# Designing a minibinder against a bacterial thioesterase

Arginine poses a double problem for a binder. Its charged tip wants carboxylates or water, while its stem and flat faces can lie against nonpolar groups. The site considered here, on a bacterial thioesterase superfamily protein, mixes arginines with hydrophobic side chains, so a partner must balance charge against shape.

The target sequence: MGAQGFLKGAALHRVELDVRVADLNYGNHLGNDSVLAYFHQGRVALLEGLGWSELDVGGAGLIMRSSEVDYRAQALLFDKLQLDIGVAMSARARCRFEYRLARPRDRVLIATGITSMAFFDYGRQRAARPPAQFVNRIDQLNRV

The starting binder, a 90-residue miniprotein: MTVFDFRLRVDVTAPDAGDAGVESATAELTRIRDDPDEPGLRTATVTATILTRDGRRTTRQMEIAYYADDGHDLEDIADIAIALAVRELR

Modelled complex:
């Protein structure tokens, strides 16, 4: 299962990122925790562009169940990176975000990732079904 | 009312990029109760324990409601408890 099969030639959202001093690990490379933070930034940005937040995607929010990251190459201070993000509904009434982080200057793939999300009604403190508005919108966007 | 006693342990290492500072997390789901007034609604008692990279250990017990026919398994409920506990560290 790779990001390409999920991202079907185009991402739903793209974020441009500069590697900052605060993003470096002790060895002066982009840290693994920073990659995860970049993924989180992209996820929030995608949702915000659709009129939602992680707390509310049409009547329930999102909560992360699991993540997988494949670290492919190192990035250095001041590198300019592109993060492509997609989302699709998955089995058992969940959704899945996919991430592709690359350095365009030399076309190097830095990392890929997948996060599996469940739906939660934060107001009622209750596990939730996926909101219909969210499902319909995500399915429509993936049809293109 | 039906009460199920059991133990489900879920371990998570480095659970989320937005939760920097968490080394590991576990959840124990110990009880499920049917709601006496609403058919199909259940409440799970879950204890989440979070270990941060600075060695601090935080434990939180919570109750999470869910509908039995919504397709959630118990690992989903445990994962939600962990995520809620991690959010409270921020």
């Amino acid at each position: 299962m790779g990001a390409q099969g999920f991202l079907k030639g185009a991402a739903l959202h793209r974020v441009e990122l500069d590697v900052r001093v605060a993003d470096l690990n002790y060895g002066n490379h982009l840290g693994n925790d920073s990659v995860l933070a970049y993924f989180h930034q992209g996820r929030v940005a995608l949702l915000e562009g659709l009129g939602w937040s992680e707390l509310d995607v049409g009547g329930a929010g999102l909560i992360m169940r699991s993540s997988e990251v494949d670290y492919r190459a190192q990035a250095l201070l001041f590198d300019k990176l592109q993060l492509d993000i997609g989302v699709a509904m998955s089995a058992r009434a969940r959704c899945r975000f996919e991430y592709r982080l690359a350095r365009p200057r030399d076309r190097v793939l830095i990392a890929t990732g997948i996060t599996s999300m469940a739906f939660f009604d934060y107001g009622r403190q209750r596990a939730a079904r996926p909101p219909a508005q969210f499902v319909n919108r995500i399915d429509q966007l993936n049809r293109v | 009312m039906t009460v199920f006693d059991f133990r489900l342990r879920v371990d998570v290492t480095a659970p989320d990029a937005g939760d920097a500072g968490v080394e590991s997390a576990t959840a124990e789901l110990t009880r499920i109760r049917d709601d006496p007034d609403e058919p199909g609604l259940r409440t799970a008692t879950v204890t989440a324990t979070i270990l941060t990279r600075d060695g601090r250990r935080t434990t939180r017990q919570m109750e999470i409601a869910y509908y039995a026919d919504d397709g959630h398994d118990l690992e989903d409920i445990a994962d939600i408890a962990i995520a809620l506990a991690v959010r409270e560290l921020r």

All structures and binding effects here, however plausible, are computed and not measured. Each variant is built on the current lead, the best design so far, and compared with it. Mutations always refer to the binder.

## The binder's loops, fourth strand and helix

The starting design is the current lead. It has no reliably modelled position on the target, so none of its residues has known contacts.

D16G/A17G/D69E/D76P puts two glycines in a loop, lengthens a loop acid and places proline in the helix. The predicted effect on binding is negative. Placement remains uncertain, and although glycine adds flexibility and proline can disrupt a helix, neither can be singled out.

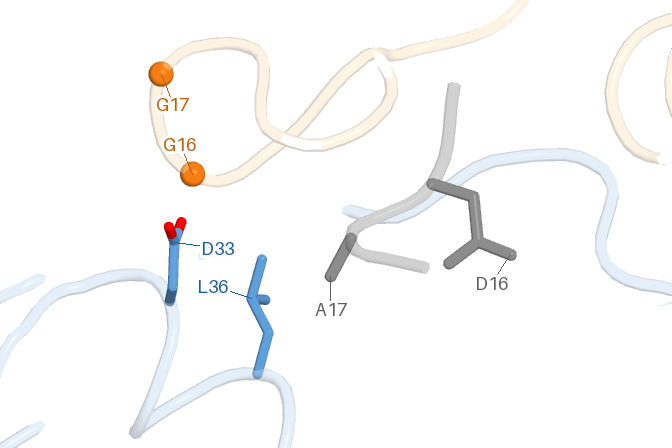
D16G/A17G near target Asp33 and Leu36, with the old binder laid onto the new pose; old side chains are gray, new ones orange and target residues blue. In every panel, a dashed line is a polar contact in that particular model; the description keeps to bonds found in a majority of the models.

D16R/I64L/D70R/L84N turns two loop acids into arginines, alters a strand residue and makes a helix leucine polar. For the complex, this is predicted to be an affinity-reducing change. No dependable pose emerges, though added positive charge may suit an arginine-rich surface poorly.

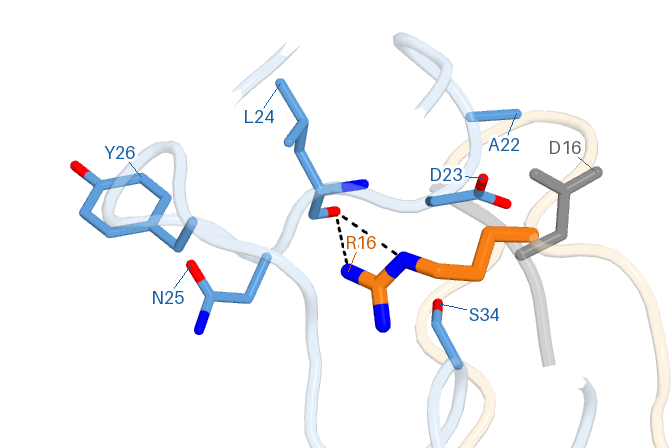
D16R near target Asp23, Leu24, Asn25 and Tyr26, with the old binder laid onto the new pose.

Y66I/D73E/I77Q/A83G replaces a strand aromatic, lengthens a loop acid and takes nonpolar character from the helix. Computed target engagement is reduced relative to the current lead. There is still no trustworthy interface from which to read a cause.

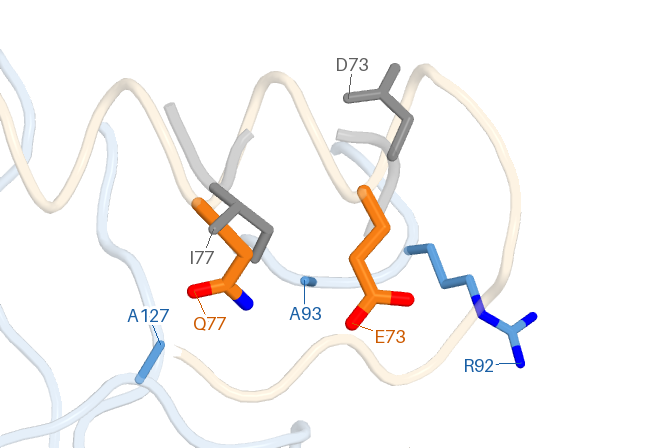
D73E/I77Q near target Arg92, Ala93 and Ala127, with the old binder laid onto the new pose.

P15H/D16A/A65Y/D76W changes two loop residues and adds large rings to the strand and helix. Compared with the current lead, it shows a predicted loss of affinity. The extra aromatic surface does not settle the binder in place.

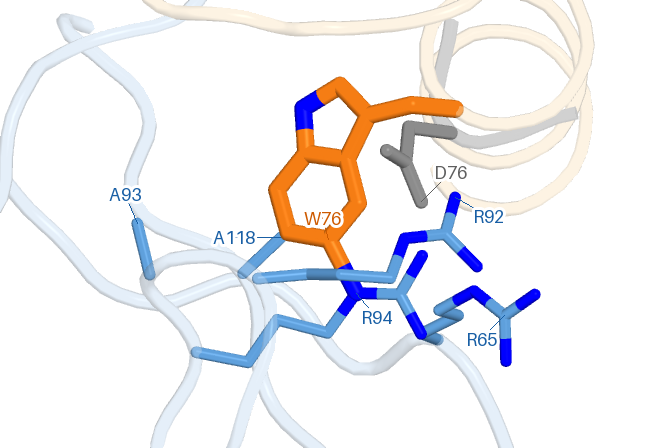
D76W with target Arg65, Arg92, Arg94 and Ala118.

Y67D/D73N/D76N/D79N makes a strand tyrosine acidic and turns three aspartates into neutral amides. In the model, it appears to impair binding. The pose stays unresolved, so a cost from losing negative charge is only a guess.

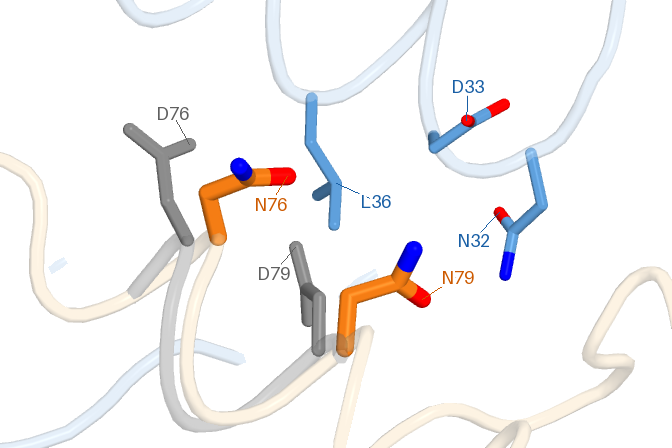
D76N/D79N near target Asn32, Asp33 and Leu36, with the old binder laid onto the new pose.

P15I/Y66E/D76A/I80F replaces a loop proline, adds an acid to the strand and makes the helix more hydrophobic. If we introduce it, we expect looser binding. Again no reliable contacts explain the result.

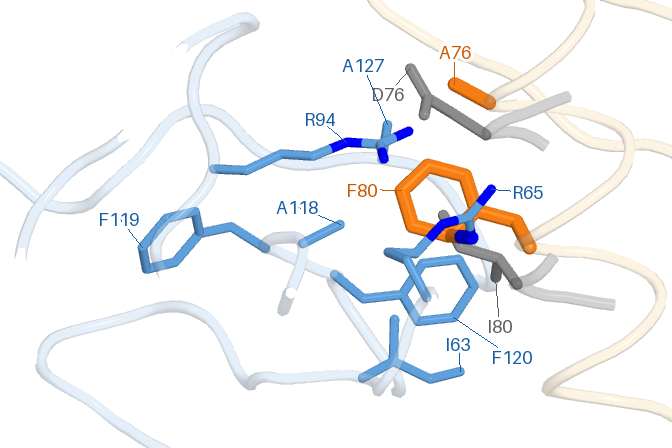
D76A/I80F with target Ile63, Arg65, Arg94, Phe120 and Ala127.

R53K/A65V/H72F/I77F combines a conservative loop swap with a strand valine and two phenylalanines. Its computed effect on binding is negative. Added hydrophobic bulk leaves the docking as uncertain as before.

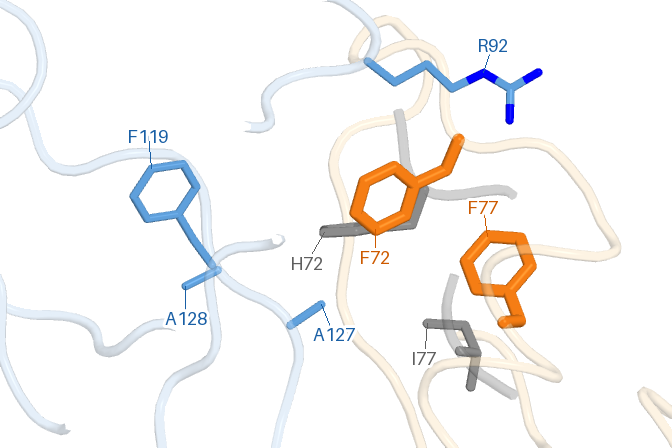
H72F/I77F with target Arg92, Phe119, Ala127 and Ala128.

A17S/R53I/D69N/D70S alters only loops, removing one positive and two negative charges. The model treats it as an affinity-reducing change. Without a credible pose we cannot apportion the loss, and the starting design remains the current lead.

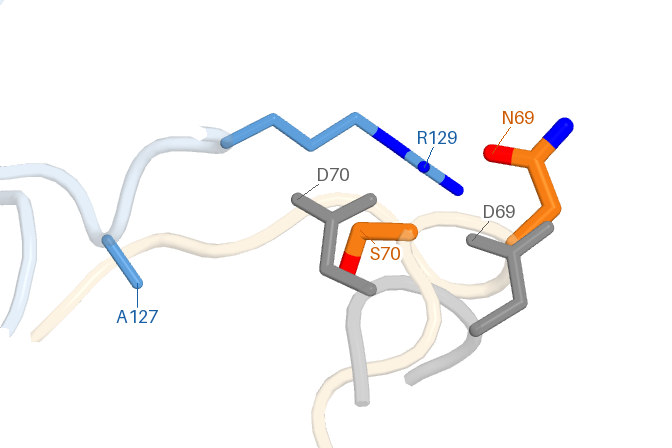
D69N/D70S with target Ala127 and Arg129.

## The helix face

R87E reverses a charge near the end of the helix, where no contacts are yet established. Predicted engagement is comparable to that of the current lead. This extra acid does not define a pose, and it is not kept.

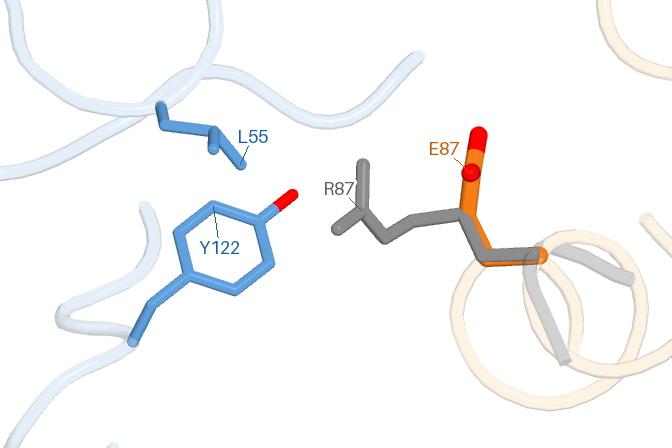
R87E with target Leu55 and Tyr122.

D79F replaces a helix aspartate, also without known partners, with an aromatic ring. Compared with the current lead, the binder shows a large predicted gain in affinity. A well-defined pose appears, with Phe79 resting against target Arg65. The ring probably covers the arginine's stem or flat face while leaving its tip available to the binder's Asp73, Glu75 and Asp76. D79F is carried forward as the current lead.

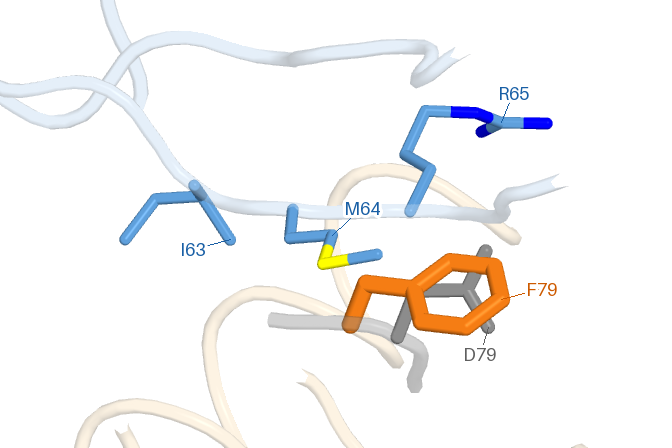
D79F with target Ile63, Met64 and Arg65.

A83L enlarges a residue one helical turn along, where alanine sits against target Ile63. In the model, it appears to impair binding severely. The defined pose disappears. The likely reason is that the helix lies too close to the target here to admit leucine, however suitable its hydrophobicity.

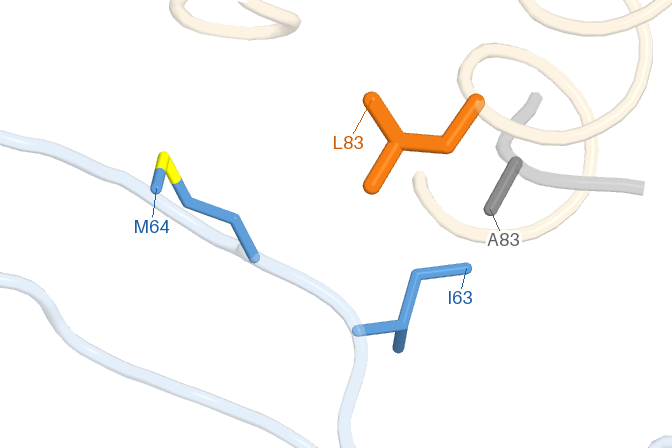
A83L with target Ile63 and Met64.

D69N/D76N/F79H/I80F changes four interface residues. Asp69 makes a backbone hydrogen bond with target Arg92, and Asp76 forms salt bridges to Arg65 and Arg94 while touching Ala118. Phe79 covers target Arg65, and Ile80 nestles among Ile63, Phe120 and Ala127. If we introduce these mutations, we expect much looser binding.

Asn76 keeps hydrogen bonds to both arginines but cannot pair with their charges, and the binder's Asp73 loses its bridge to Arg65. Asn69 only grazes target Arg129. His79 still meets Arg65, and Phe80 reaches additional target residues, Ala118 and Phe119. Wider contact evidently need not mean a better fit. Lost charge pairing is a plausible cause, but it is not isolated.

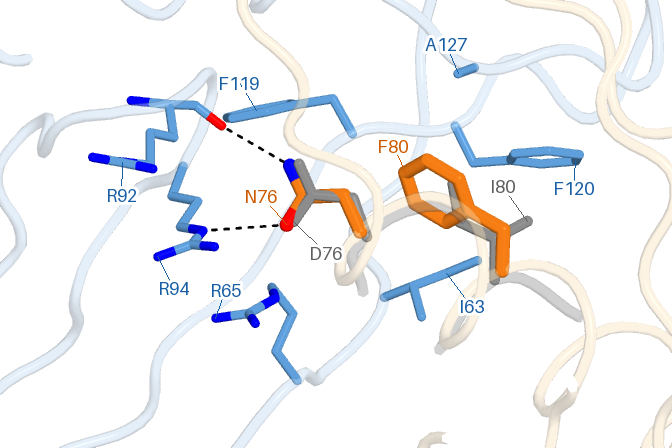
D76N/I80F with target Ile63, Arg65, Arg94, Phe119 and Phe120.

G18K/Y66F/D76A/I80F also replaces Asp76 and Ile80, with the contacts just described. Gly18 has no stable partner, and Tyr66 only brushes target Arg126 and Ala127. The predicted effect on binding is strongly negative. No reliable pose survives. Alanine at 76 offers the arginines neither charge nor side-chain hydrogen bonds, and phenylalanine at 80 may crowd its site, but these effects cannot be separated.

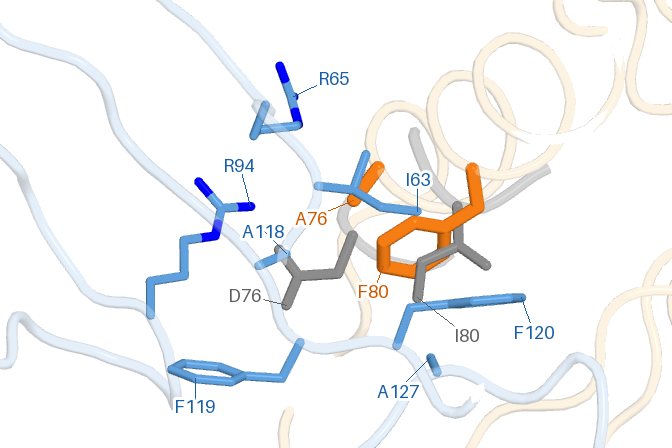
D76A/I80F with target Arg65, Arg94, Ala118, Phe120 and Ala127.

## Around the arginines and the strand edge

In I64V/Y67F/G71R/E75A, the old Ile64 lightly touches target Phe120 and Ala127, and Tyr67 lies against Arg126. Gly71 skims target Arg92, Ala93 and Arg94, and Glu75 forms a salt bridge with Arg65. For the complex, this is computed to be a strongly affinity-reducing change.

Phe67 preserves the ring contact, but Val64 loses touch with the target and Ala75 gives up the salt bridge. Arg71 brings positive charge close to target Arg92, while the binder's Asp69 and His72 lose contacts with that loop. Poorer charge matching probably contributes.

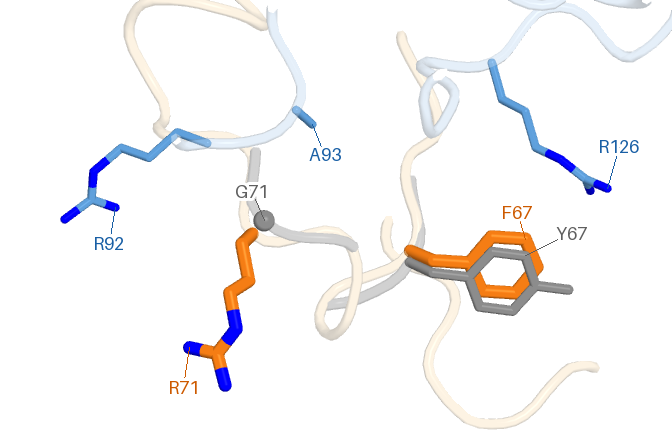
Y67F/G71R with target Arg92, Ala93 and Arg126.

A17K/A65G/F79M/L84Q spans the interface. Ala17 touches target Ala37, and Ala65 sits against Arg126 while pairing backbone to backbone with Ala127. Phe79 covers target Arg65, and Leu84 contacts Phe120 and Tyr122. Predicted engagement falls far below that of the current lead.

Lys17 gains a salt bridge to target Asp33, and Gly65 adds a backbone bond to Gln125 but stops packing against Arg126. Met79 still touches Arg65, while Gln84 loses Phe120. The new polar bonds may fail to repay the lost packing and the greater flexibility of glycine.

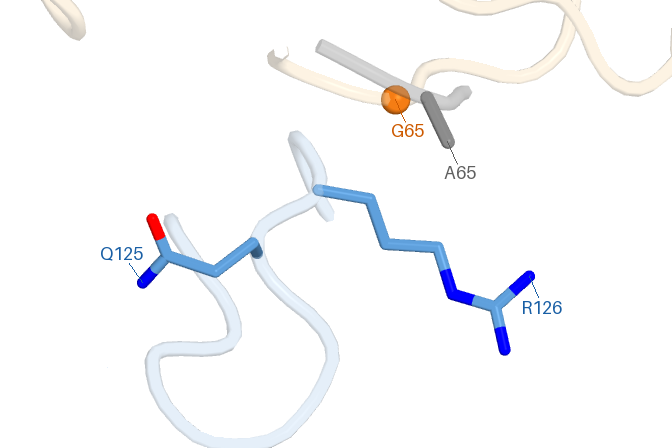
A65G with target Gln125 and Arg126.

D16V removes a loop acid that forms a salt bridge with target Arg43. Compared with the current lead, the binder shows essentially no change in predicted affinity. Val16 makes no lasting contact, so the bridge seems dispensable, perhaps because water solvates both charges about as well. The mutation is not kept.

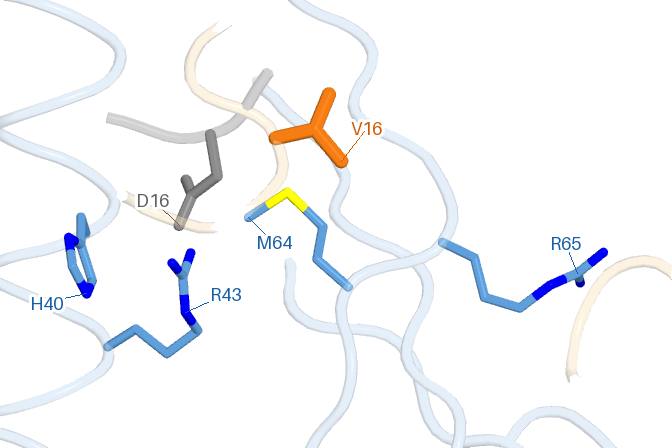
D16V with target His40, Arg43, Met64 and Arg65.

F79L exchanges the ring lying on target Arg65 for a branched aliphatic group. In the model, it appears to impair binding. Leu79 still touches Arg65, and the binder's Ala65 gains a backbone bond to target Gln125. However, Asp73 loses its bridge to Arg65 and Asp76 its contact with Ala118. This single substitution suggests that hydrophobicity is only part of the job: a flat ring may stack on the arginine and help position it for the acids.

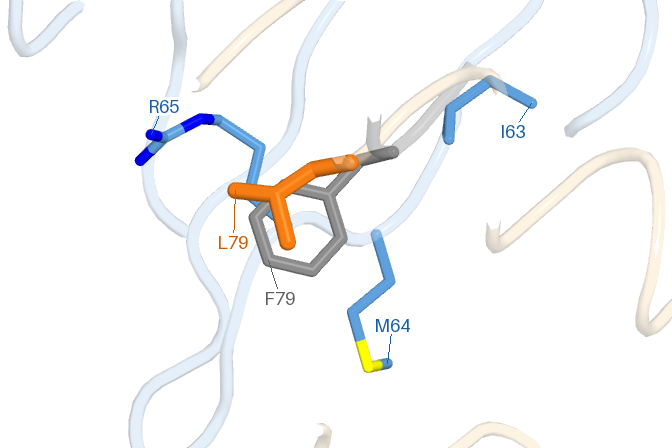
F79L with target Ile63, Met64 and Arg65.

H72K replaces a loop histidine tucked against target Ala93, Ala127 and Ala128. If we introduce it, we expect much looser binding. Lys72 still touches Ala127 and Ala128 and hydrogen-bonds to the latter's backbone, but loses Ala93. The binder's Asp73 gains a bridge to target Arg92, while Asp69 loses its backbone bond there and Tyr67 trades packing on Arg126 for a hydrogen bond. A compact, largely neutral ring probably fills this niche better than a flexible cation among arginines.

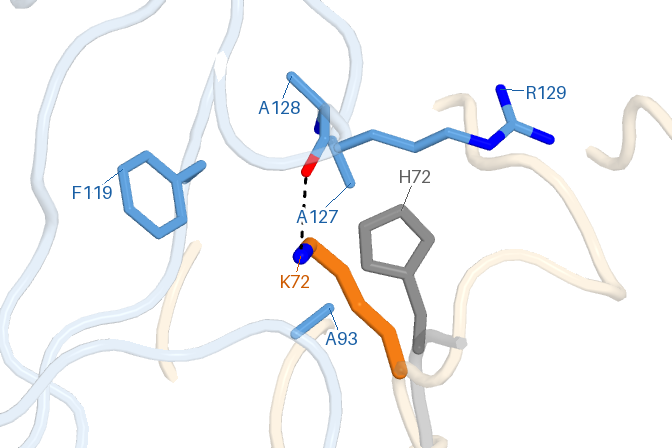
H72K with target Ala93, Phe119, Ala127, Ala128 and Arg129.

F6V/A20P/A65P/D69E changes two residues without stable target contacts, Phe6 and Ala20. It also changes Ala65, which touches target Arg126 and pairs with the backbone of Ala127, and Asp69, which makes the backbone bond with Arg92. The predicted effect on binding is positive.

Pro65 and Glu69 preserve those contacts, Val6 and Pro20 make no steady ones, and the binder's Pro15 now meets target Leu36. Proline has no backbone NH, so Pro65 presumably bonds through its carbonyl. The prolines may stiffen the binder in a suitable shape, but the contacts explain little and no single mutation can take the credit. All four are kept.

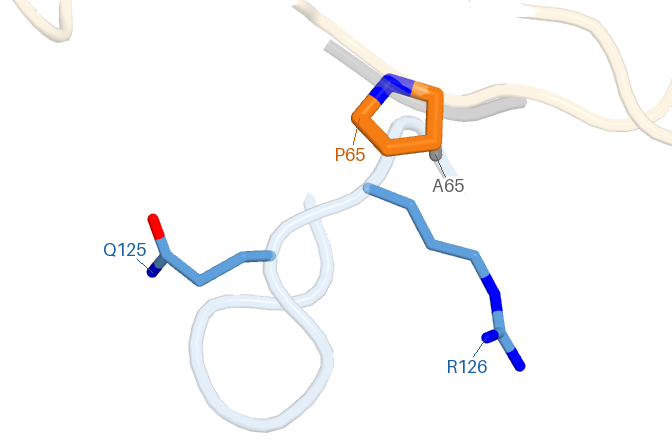
A65P with target Gln125 and Arg126.

## The complete interface

The best design overall carries F6V/A20P/A65P/D69E/D79F. It has a well-defined modelled interface and is predicted to bind far better than the start.

Its sequence: MTVFDVRLRVDVTAPDAGDPGVESATAELTRIRDDPDEPGLRTATVTATILTRDGRRTTRQMEIPYYAEDGHDLEDIAFIAIALAVRELR

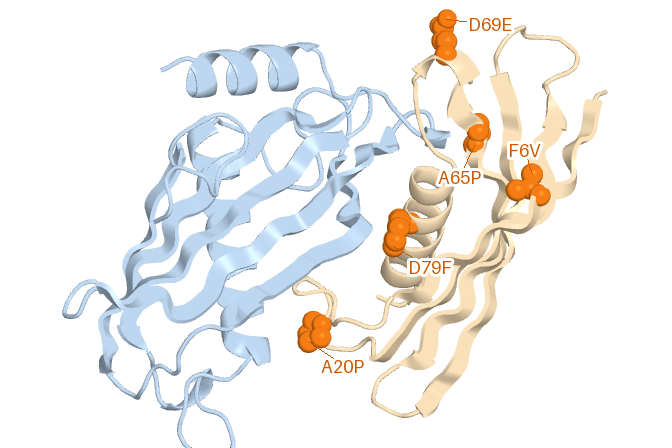
The final complex, with the target pale blue, the binder pale orange and side chains that differ from the start as orange spheres.

The predictions favor a binder that meets the target's arginines with both rings and acids. Phenylalanine at binder position 79, against target Arg65, has the clearest support, outperforming both aspartate and leucine. Around it, Asp73 and Asp76 pair with target Arg65 and Arg94, Glu75 with Arg65, and Asp70 with Arg129. None of these acids is tested alone, whereas the outlying Asp16 appears expendable.

The models also favor a closely fitted nonpolar helix face: Ile80 against target Ile63, Phe120 and Ala127, a small Ala83 against Ile63, and Leu84 against Phe120. Alongside it, the binder's His72 fills the niche by target Ala93, Ala127 and Ala128. Pro65 and Tyr67 rest on target Arg126, with backbone bonds from position 65 to Ala127 and from position 69 to Arg92.

The predictions most clearly disfavor leucine at 83 and lysine at 72. On the weaker evidence of combined mutations, they also argue against neutralizing 75 or 76, enlarging 80, making 84 polar or adding positive charge beside the target's arginines.